Designing a minibinder against an NmrA-like domain-containing protein

The target was an NmrA-like domain-containing protein from a Gammaproteobacteria bacterium.

Target sequence: MKLSSPEAVRGTTSPIPLAHIAAEDAIMASSMKWTFVRPSFYMQNFRGSVKTARATGKLSMPMGLGTIAVTDNQDAGEFIAHVLTDPNSAQHHGQCYDITGPDPILTFHDVAAMIGEVIGQKVVYEDCDPKAFQEAIRPFHRNAWHSDAVARLFAEIANGSTPGHKTDTFQKIMGRPGRSLREYLQSLA

Starting minibinder: DEYLFLLEFPSGSIILVVDDDDGDTITVTIEADLSSFSSSDDDQEIALELIFTIVLHLIEFYRNDDGKGDVDIDVERDPDSLRITITFRR

Computed backbone of the complex, before any changes:
């Protein structure tokens, strides 16, 4: 069965999803028992954005009108630990789990509005220049291919090639909805 | 042997390997290729928080199994990789 997720779409040209697809293909060709877990856009990517929003009133990211589904990294860790410790481990063999949190699919305008509600001030989304964004992040990456790969991935979100995609997998496996983006943002306030 | 690997956007991937030697020892190895992470940005911190969440829940699970086993944790870190080996002995 071929896998489909927001980040691991086989038609992608972005180096990060391509590397993930290649690794998955190699494991699937082996005789190993395996489970793949693919969380959506991590809520924690907005940690620095809350601080910047307090100072500037803006969420500045080169995401256009792109959409995401979001996941809390703690929920992702709990999901993985649950699967690893499930006494019925065989149900997870050969499964690919695309996991999302309980939030609807969001634009970055939606995220900015939510940050504003949480911190008690107006916050607006500013679609910034992708080239300027890539230049700002380049010093923090070990090599140029990674900063280029991040920029390409964000461009795919921005142009609608990788739209937000919601699943019910987390709820089905864990028996609970997961943590909301609002709950995560409130924990930062 | 069971493999579990995690696909992270944009931080790369994390591989978990569970080796159960038929009841006496359970070894969980978590490997992260840090060569794809920035050394000083939020992507590495997000991955480490996820890894530690896994580790904490595994420790809690195996401690509560009957309260009699030992847990060993070995951390191997170099500039390009992180490997955490957790051994639960009954």
């Amino acid at each position: 069965m071929k896998l489909s997720s927001p980040e691991a779409v086989r038609g992608t040209t972005s180096p990060i999803p391509l590397a993930h697809i290649a690794a998955e293909d190699a494991i699937m060709a082996s005789s190993m028992k395996w489970t793949f877990v693919r969380p959506s856009f991590y809520m924690q990517n907005f940690r620095g954005s809350v601080k910047t929003a307090r100072a500037t009133g803006k969420l500045s990211m080169p995401m256009g009108l792109g959409t995401i589904a979001v996941t809390d990294n703690q929920d992702a860790g709990e999901f993985i630990a649950h699967v690893l410790t499930d006494p019925n481990s065989a149900q997870h063999h050969g499964q690919c789990y695309d996991i999302t949190g309980p939030d609807p699919i969001l634009t970055f305008h939606d995220v900015a509005a939510m940050i504003g509600e949480v911190i008690g001030q107006k916050v607006v989304y500013e679609d910034c220049d992708p080239k300027a964004f890539q230049e700002a992040i380049r010093p923090f990456h070990r090599n140029a291919w990674h900063s280029d790969a991040v920029a390409r991935l964000f461009a795919e979100i921005a142009n609608g090639s990788t739209p937000g995609h919601k699943t019910d997998t987390f709820q089905k496996i864990m028996g609970r909805p997961g943590r909301s983006l609002r709950e995560y943002l409130q924990s930062l306030a | 042997d069971e493999y579990l690997f995690l696909l992270e956007f944009p931080s790369g991937s994390i591989i978990l390997v569970v080796d159960d030697d038929d009841g006496d020892t359970i070894t969980v190895t978590i490997e992260a290729d840090l060569s794809s992470f920035s050394s000083s940005d939020d992507d590495q911190e997000i991955a480490l928080e996820l890894i530690f969440t896994i580790v904490l829940h595994l420790i809690e699970f195996y401690r509560n199994d009957d309260g009699k086993g030992d847990v060993d944790i070995d951390v191997e870190r170099d500039p390009d990789s992180l490997r955490i080996t957790i051994t639960f002995r009954r």

All structures and binding outcomes described here were predicted by computer, and none was measured in an experiment.

The first candidate carried the binder swaps Y62→N/P79→S, and its predicted affinity was lower than that of the start. Y62 in the binder's helix had grazed target T85, and P79 in a loop had grazed target R142. Neither small polar replacement kept a stable contact, and binder Y3 also left target W34.

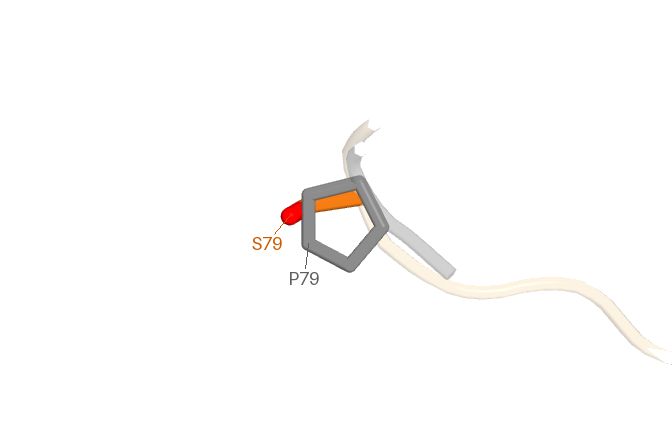
P79→S, with the old binder overlaid on the new pose, the old side chain gray and the new one orange; target residues, blue in close-ups, are too distant to appear. These views use one predicted model apiece and draw its polar contacts as dashes; only those that persist from model to model count as bonds in the text.

With D41→S/P79→E, predicted affinity was about unchanged. The loop glutamate formed a salt bridge with target R142, while helix position 41 had no lasting contact either way. Pairing opposite charges brought no evident gain, and the start was retained.

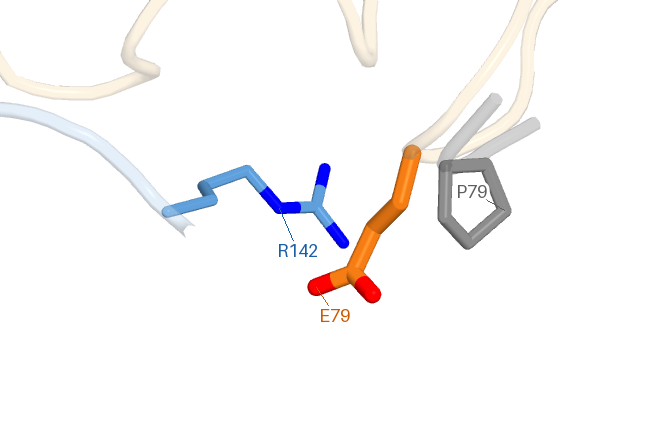
P79→E beside target R142.

L4→Y/L16→F lowered predicted affinity. In the binder's first strand, Y4 lay against target M32 and made backbone hydrogen bonds with target K33 and T35. In the second strand, however, F16 lost the leucine's contact with target I80, a hydrophobic pairing that may have mattered more than those gains.

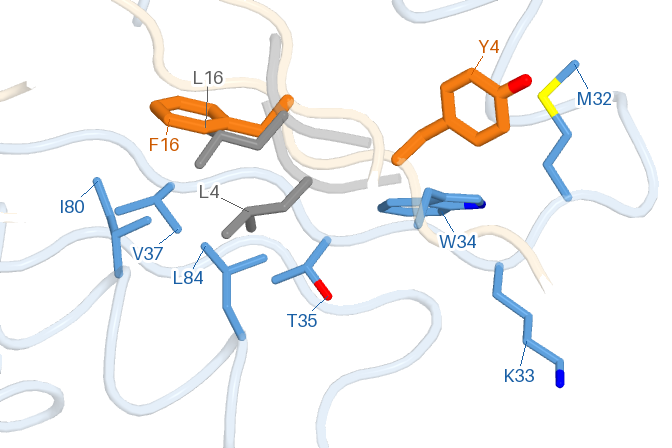
L4→Y/L16→F with target M32, K33, T35 and I80.

F9→S/P10→M/S13→E/P79→E raised predicted affinity and became the best design so far. In the first strand, F9 had only brushed target Y42, whereas S9 rested against it and hydrogen-bonded through its backbone to target H20. Loop residue M10 replaced the proline's marginal contacts with packing against target L153 and F154, a suitable surface for a flexible, nonpolar side chain. Second-strand position 13, previously unengaged, gained a hydrogen bond to target H20, while E79 only skimmed target R142. The gain plausibly arose around binder positions 9 to 13, though no swap was isolated.

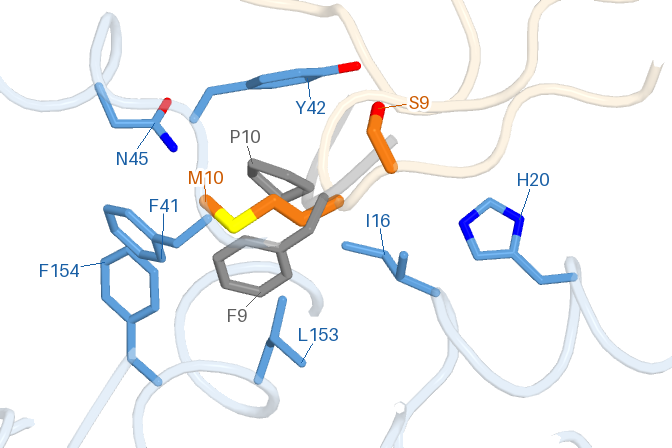
F9→S/P10→M among target H20, Y42, L153 and F154.

On that new background, V18→A/F37→Q/L50→A/Y62→K gave far lower predicted affinity. Binder loop residue F37 had nestled against target I16, A19 and W145, and polar glutamine abandoned this hydrophobic patch. In the helix, A50 kept only traces of the leucine's contacts with target Y42, N73 and G77, and K62 lost the light touch on target T85. Strand position 18 stayed marginal. Lost nonpolar packing was a likely cause.

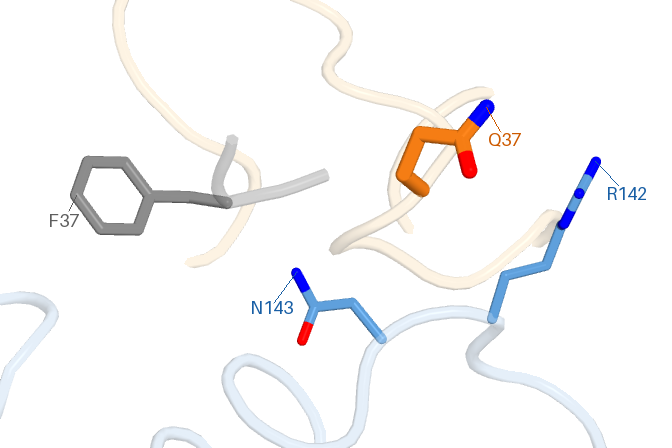
F37→Q near target R142 and N143, with the old binder overlaid on the new pose.

S9→E/L16→N/D41→E/L58→I also left predicted affinity far below that of the best design so far. Binder E9 lost the backbone hydrogen bond to target H20, N16 lost target I80, and helix residue I58 met target L84 more loosely than leucine had. Position 41 remained peripheral. The binder shifted on the target, perhaps because several supports weakened together.

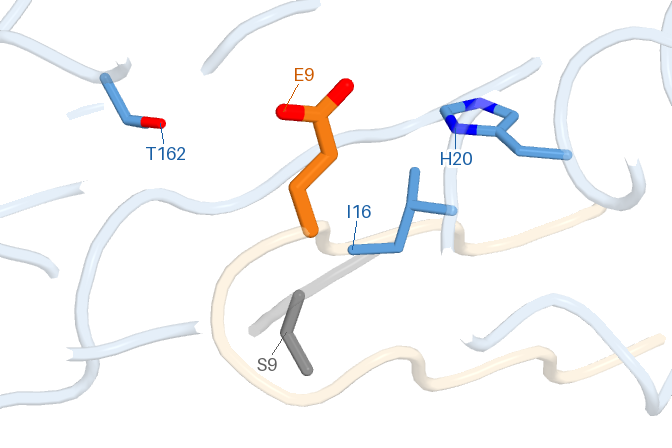
S9→E near target I16 and H20, with the old binder overlaid on the new pose.

For L7→A/E8→N/L50→V/F61→Y, predicted affinity stayed about level. In the first strand, A7 gave up most of the leucine's packing with target V37, P39 and I80. N8 lost a salt bridge to target R38, but replaced a like-charge encounter with target E24 by a hydrogen bond and kept its backbone pairing with target V37. In the helix, V50 still met target Y42 and N73, and Y61 added a hydrogen bond to the backbone of target T85. Gains and losses may have cancelled, and the swaps were not kept.

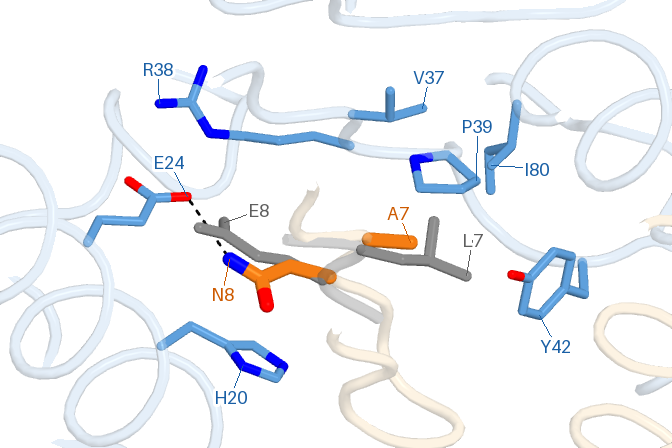
L7→A/E8→N with target H20, E24, V37, R38 and I80.

The candidate L7→A/E49→W/L50→M/L58→R had far lower predicted affinity. Its complex could not be modelled reliably, so the new contacts were unknown. Helix residue E49 had formed a salt bridge with target R47 and a hydrogen bond with target N73, and binder L58 had leaned on target L84. Removing that acid, or placing a charge beside a leucine, could have been costly.

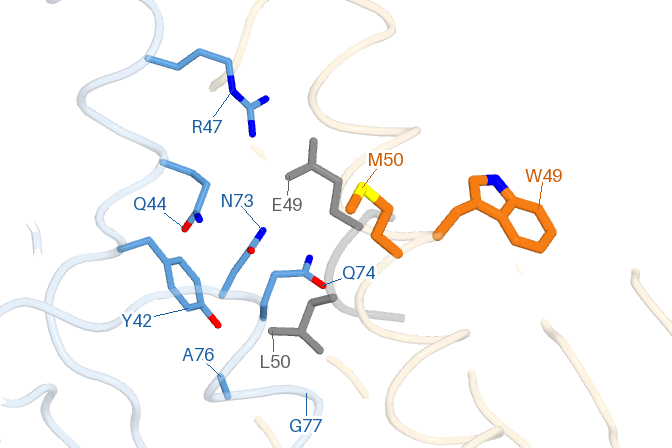
E49→W/L50→M overlaid on the earlier design's pose, near target Y42, R47 and N73.

E8→K/S36→T/S40→L/L50→M made little difference to predicted affinity and was set aside. Binder K8 formed its salt bridge with target E24 instead of R38, preserving the backbone pairing with target V37. With an acid and a base nearby, this position apparently accepted either charge. The loop swaps at 36 and 40 kept similar contacts, and M50 retained target Y42.

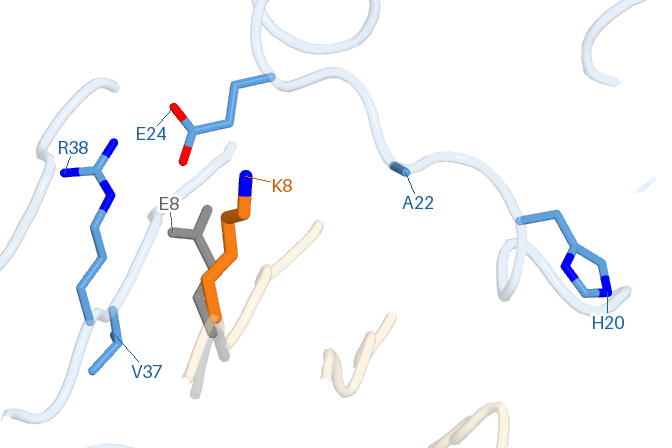
E8→K with target E24, V37 and R38.

After E8→D/S9→T/L16→Y/F61→Q, predicted affinity was lower. The shorter D8 lost both the backbone pairing with target V37 and the salt bridge to target R38, and T9 disengaged, although Q61 still met target T85. Tyrosine at binder position 16 failed to hold target I80, as phenylalanine and asparagine had, suggesting that leucine's shape mattered as well as its hydrophobicity.

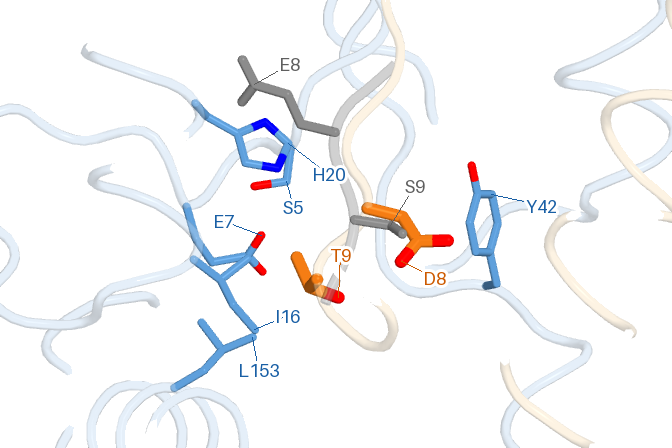
E8→D/S9→T near target I16, H20 and Y42, with the old binder overlaid on the new pose.

The pair E2→Q/Y62→L reduced predicted affinity. Near the start of the first strand, Q2 loosened the contact with target M32, and L62 no longer reached target T85. Every replacement of binder Y62 had accompanied a decline, but never alone, and its faint contact did not explain the pattern.

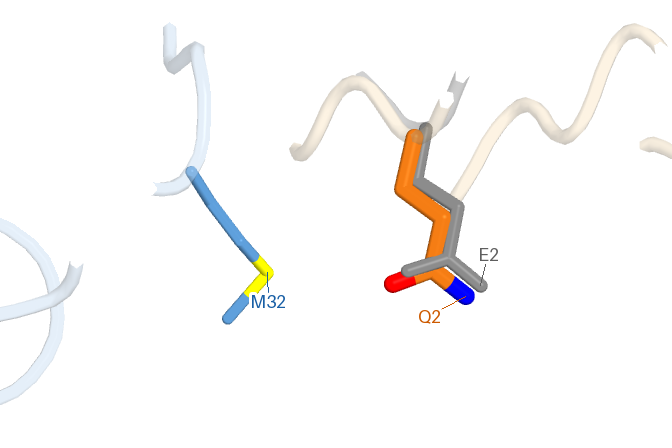
E2→Q beside target M32.

With S39→D/L50→V, predicted affinity was higher, and both swaps joined the best design so far. Loop residue D39 kept the serine's contacts with target H141 and R142 and added a hydrogen bond to the latter's backbone. V50 held target N73 but gave up Y42 and G77. An acid beside an arginine made D39 the more plausible contributor, though it was not tested separately.

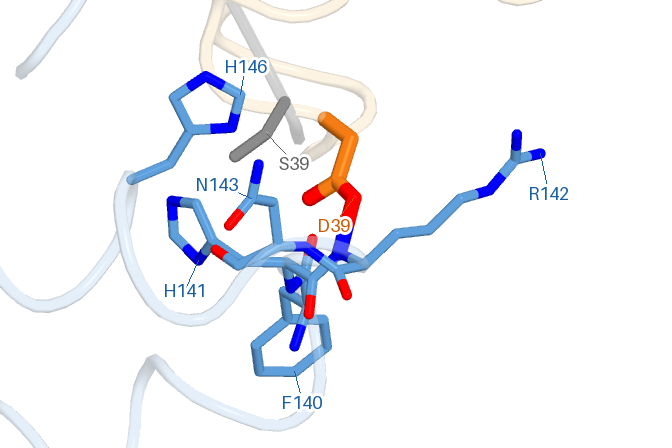
S39→D with target H141, R142, N143 and H146.

L7→I/E8→D/I46→F/E49→R sent predicted affinity far lower. Binder R49 put a positive charge beside target R47, turning a salt bridge into a likely repulsion, and lost the hydrogen bond to target N73. Nearby in the helix, F46 lost its backbone hydrogen bond to the same asparagine. In the strand, I7 lost packing with target V37, and D8 kept its backbone pairing but not the salt bridge to target R38.

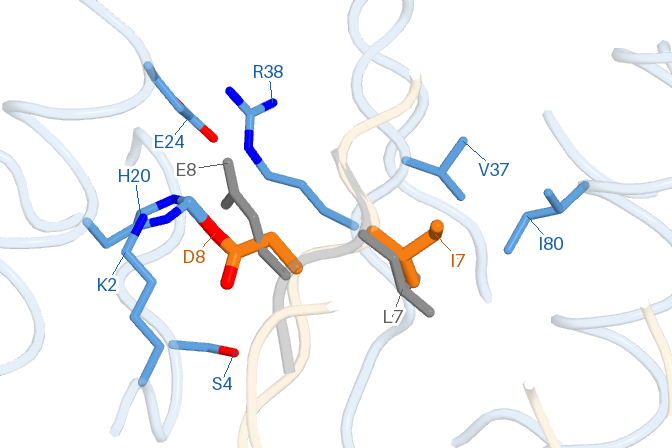
L7→I/E8→D among target S4, H20, V37, R38 and I80.

E8→R/F37→Y left predicted affinity essentially where it was and was not carried forward. Like lysine, binder R8 paired with target E24 and kept the backbone bond to target V37, though it sat near the positive target R38. Loop position 37 stayed aromatic, with only glancing contacts before and after.

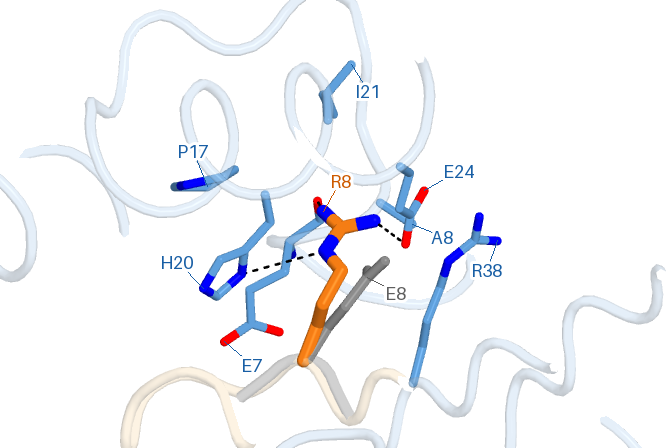
E8→R with target H20, E24 and R38.

For E8→Y/S38→A/D43→P/E45→G, predicted affinity fell. Binder Y8 lost the backbone pairing with target V37, G45 lost a salt bridge to target R47, and the binder moved on the target. Positions 38 and 43 made faint contacts at most. Proline and glycine may also have unsettled the helix.

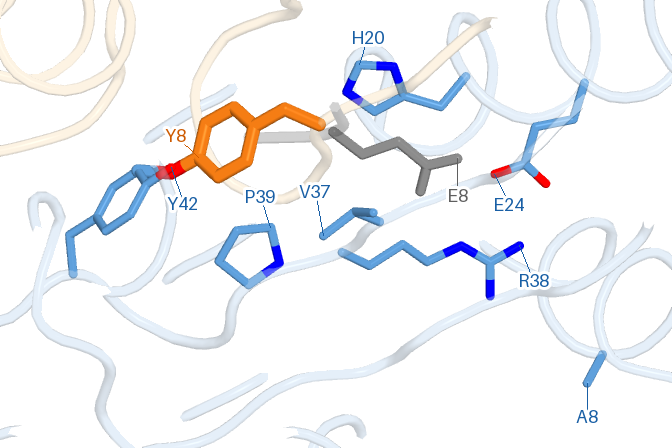
E8→Y near target H20, V37, R38 and P39.

S36→A/S38→H produced higher predicted affinity, and both loop swaps were kept. A36 lost a backbone hydrogen bond to target H146, and position 38 went from no stable contact to just grazing that histidine, so local contacts did not explain the gain. The effect may have been indirect, since binder M10 gained a backbone hydrogen bond to target H146 and packing with target N45 and V150.

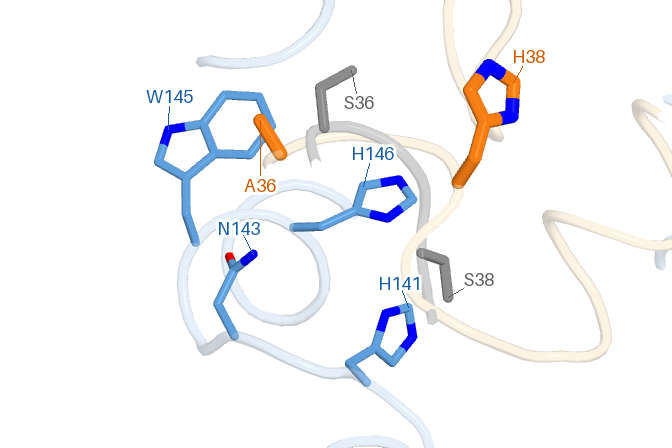
S36→A/S38→H with target H141, N143, W145 and H146.

That candidate was the best overall, with far higher predicted affinity than the start and a confidently modelled interface. It carried F9→S/P10→M/S13→E/S36→A/S38→H/S39→D/L50→V/P79→E.

Final sequence: DEYLFLLESMSGEIILVVDDDDGDTITVTIEADLSAFHDSDDDQEIALEVIFTIVLHLIEFYRNDDGKGDVDIDVERDEDSLRITITFRR

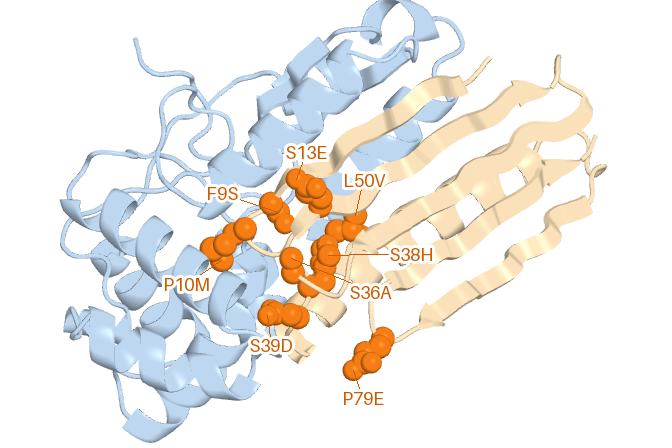
The whole final complex, with the target pale blue, the binder pale orange and side chains that differ from the start as orange spheres.

The predictions favored a binder whose first strand paired, through the backbone at positions 4, 6 and 8, with target K33, T35 and V37. Position 8 tolerated glutamate, asparagine, lysine or arginine, whereas aspartate and tyrosine appeared only in poorer candidates. Beyond it, the favored combination was a small S9 and a polar E13 at target H20, with a flexible, hydrophobic M10 against target V150, L153 and F154.

Elsewhere, the models favored leucines at binder positions 16 and 58 against target I80 and L84, an aromatic residue at 37, aspartate at 39 beside the target's H141 to N143 loop, and acids at 45 and 49 facing target R47. Position 50 accepted leucine, valine or methionine. Because swaps always came in groups, the cautions remained inferences, but the predictions argued against replacing binder L16, L58 or Y62, stripping nonpolar bulk from positions 37 and 50 together, and removing or reversing the negative charges opposite target R47.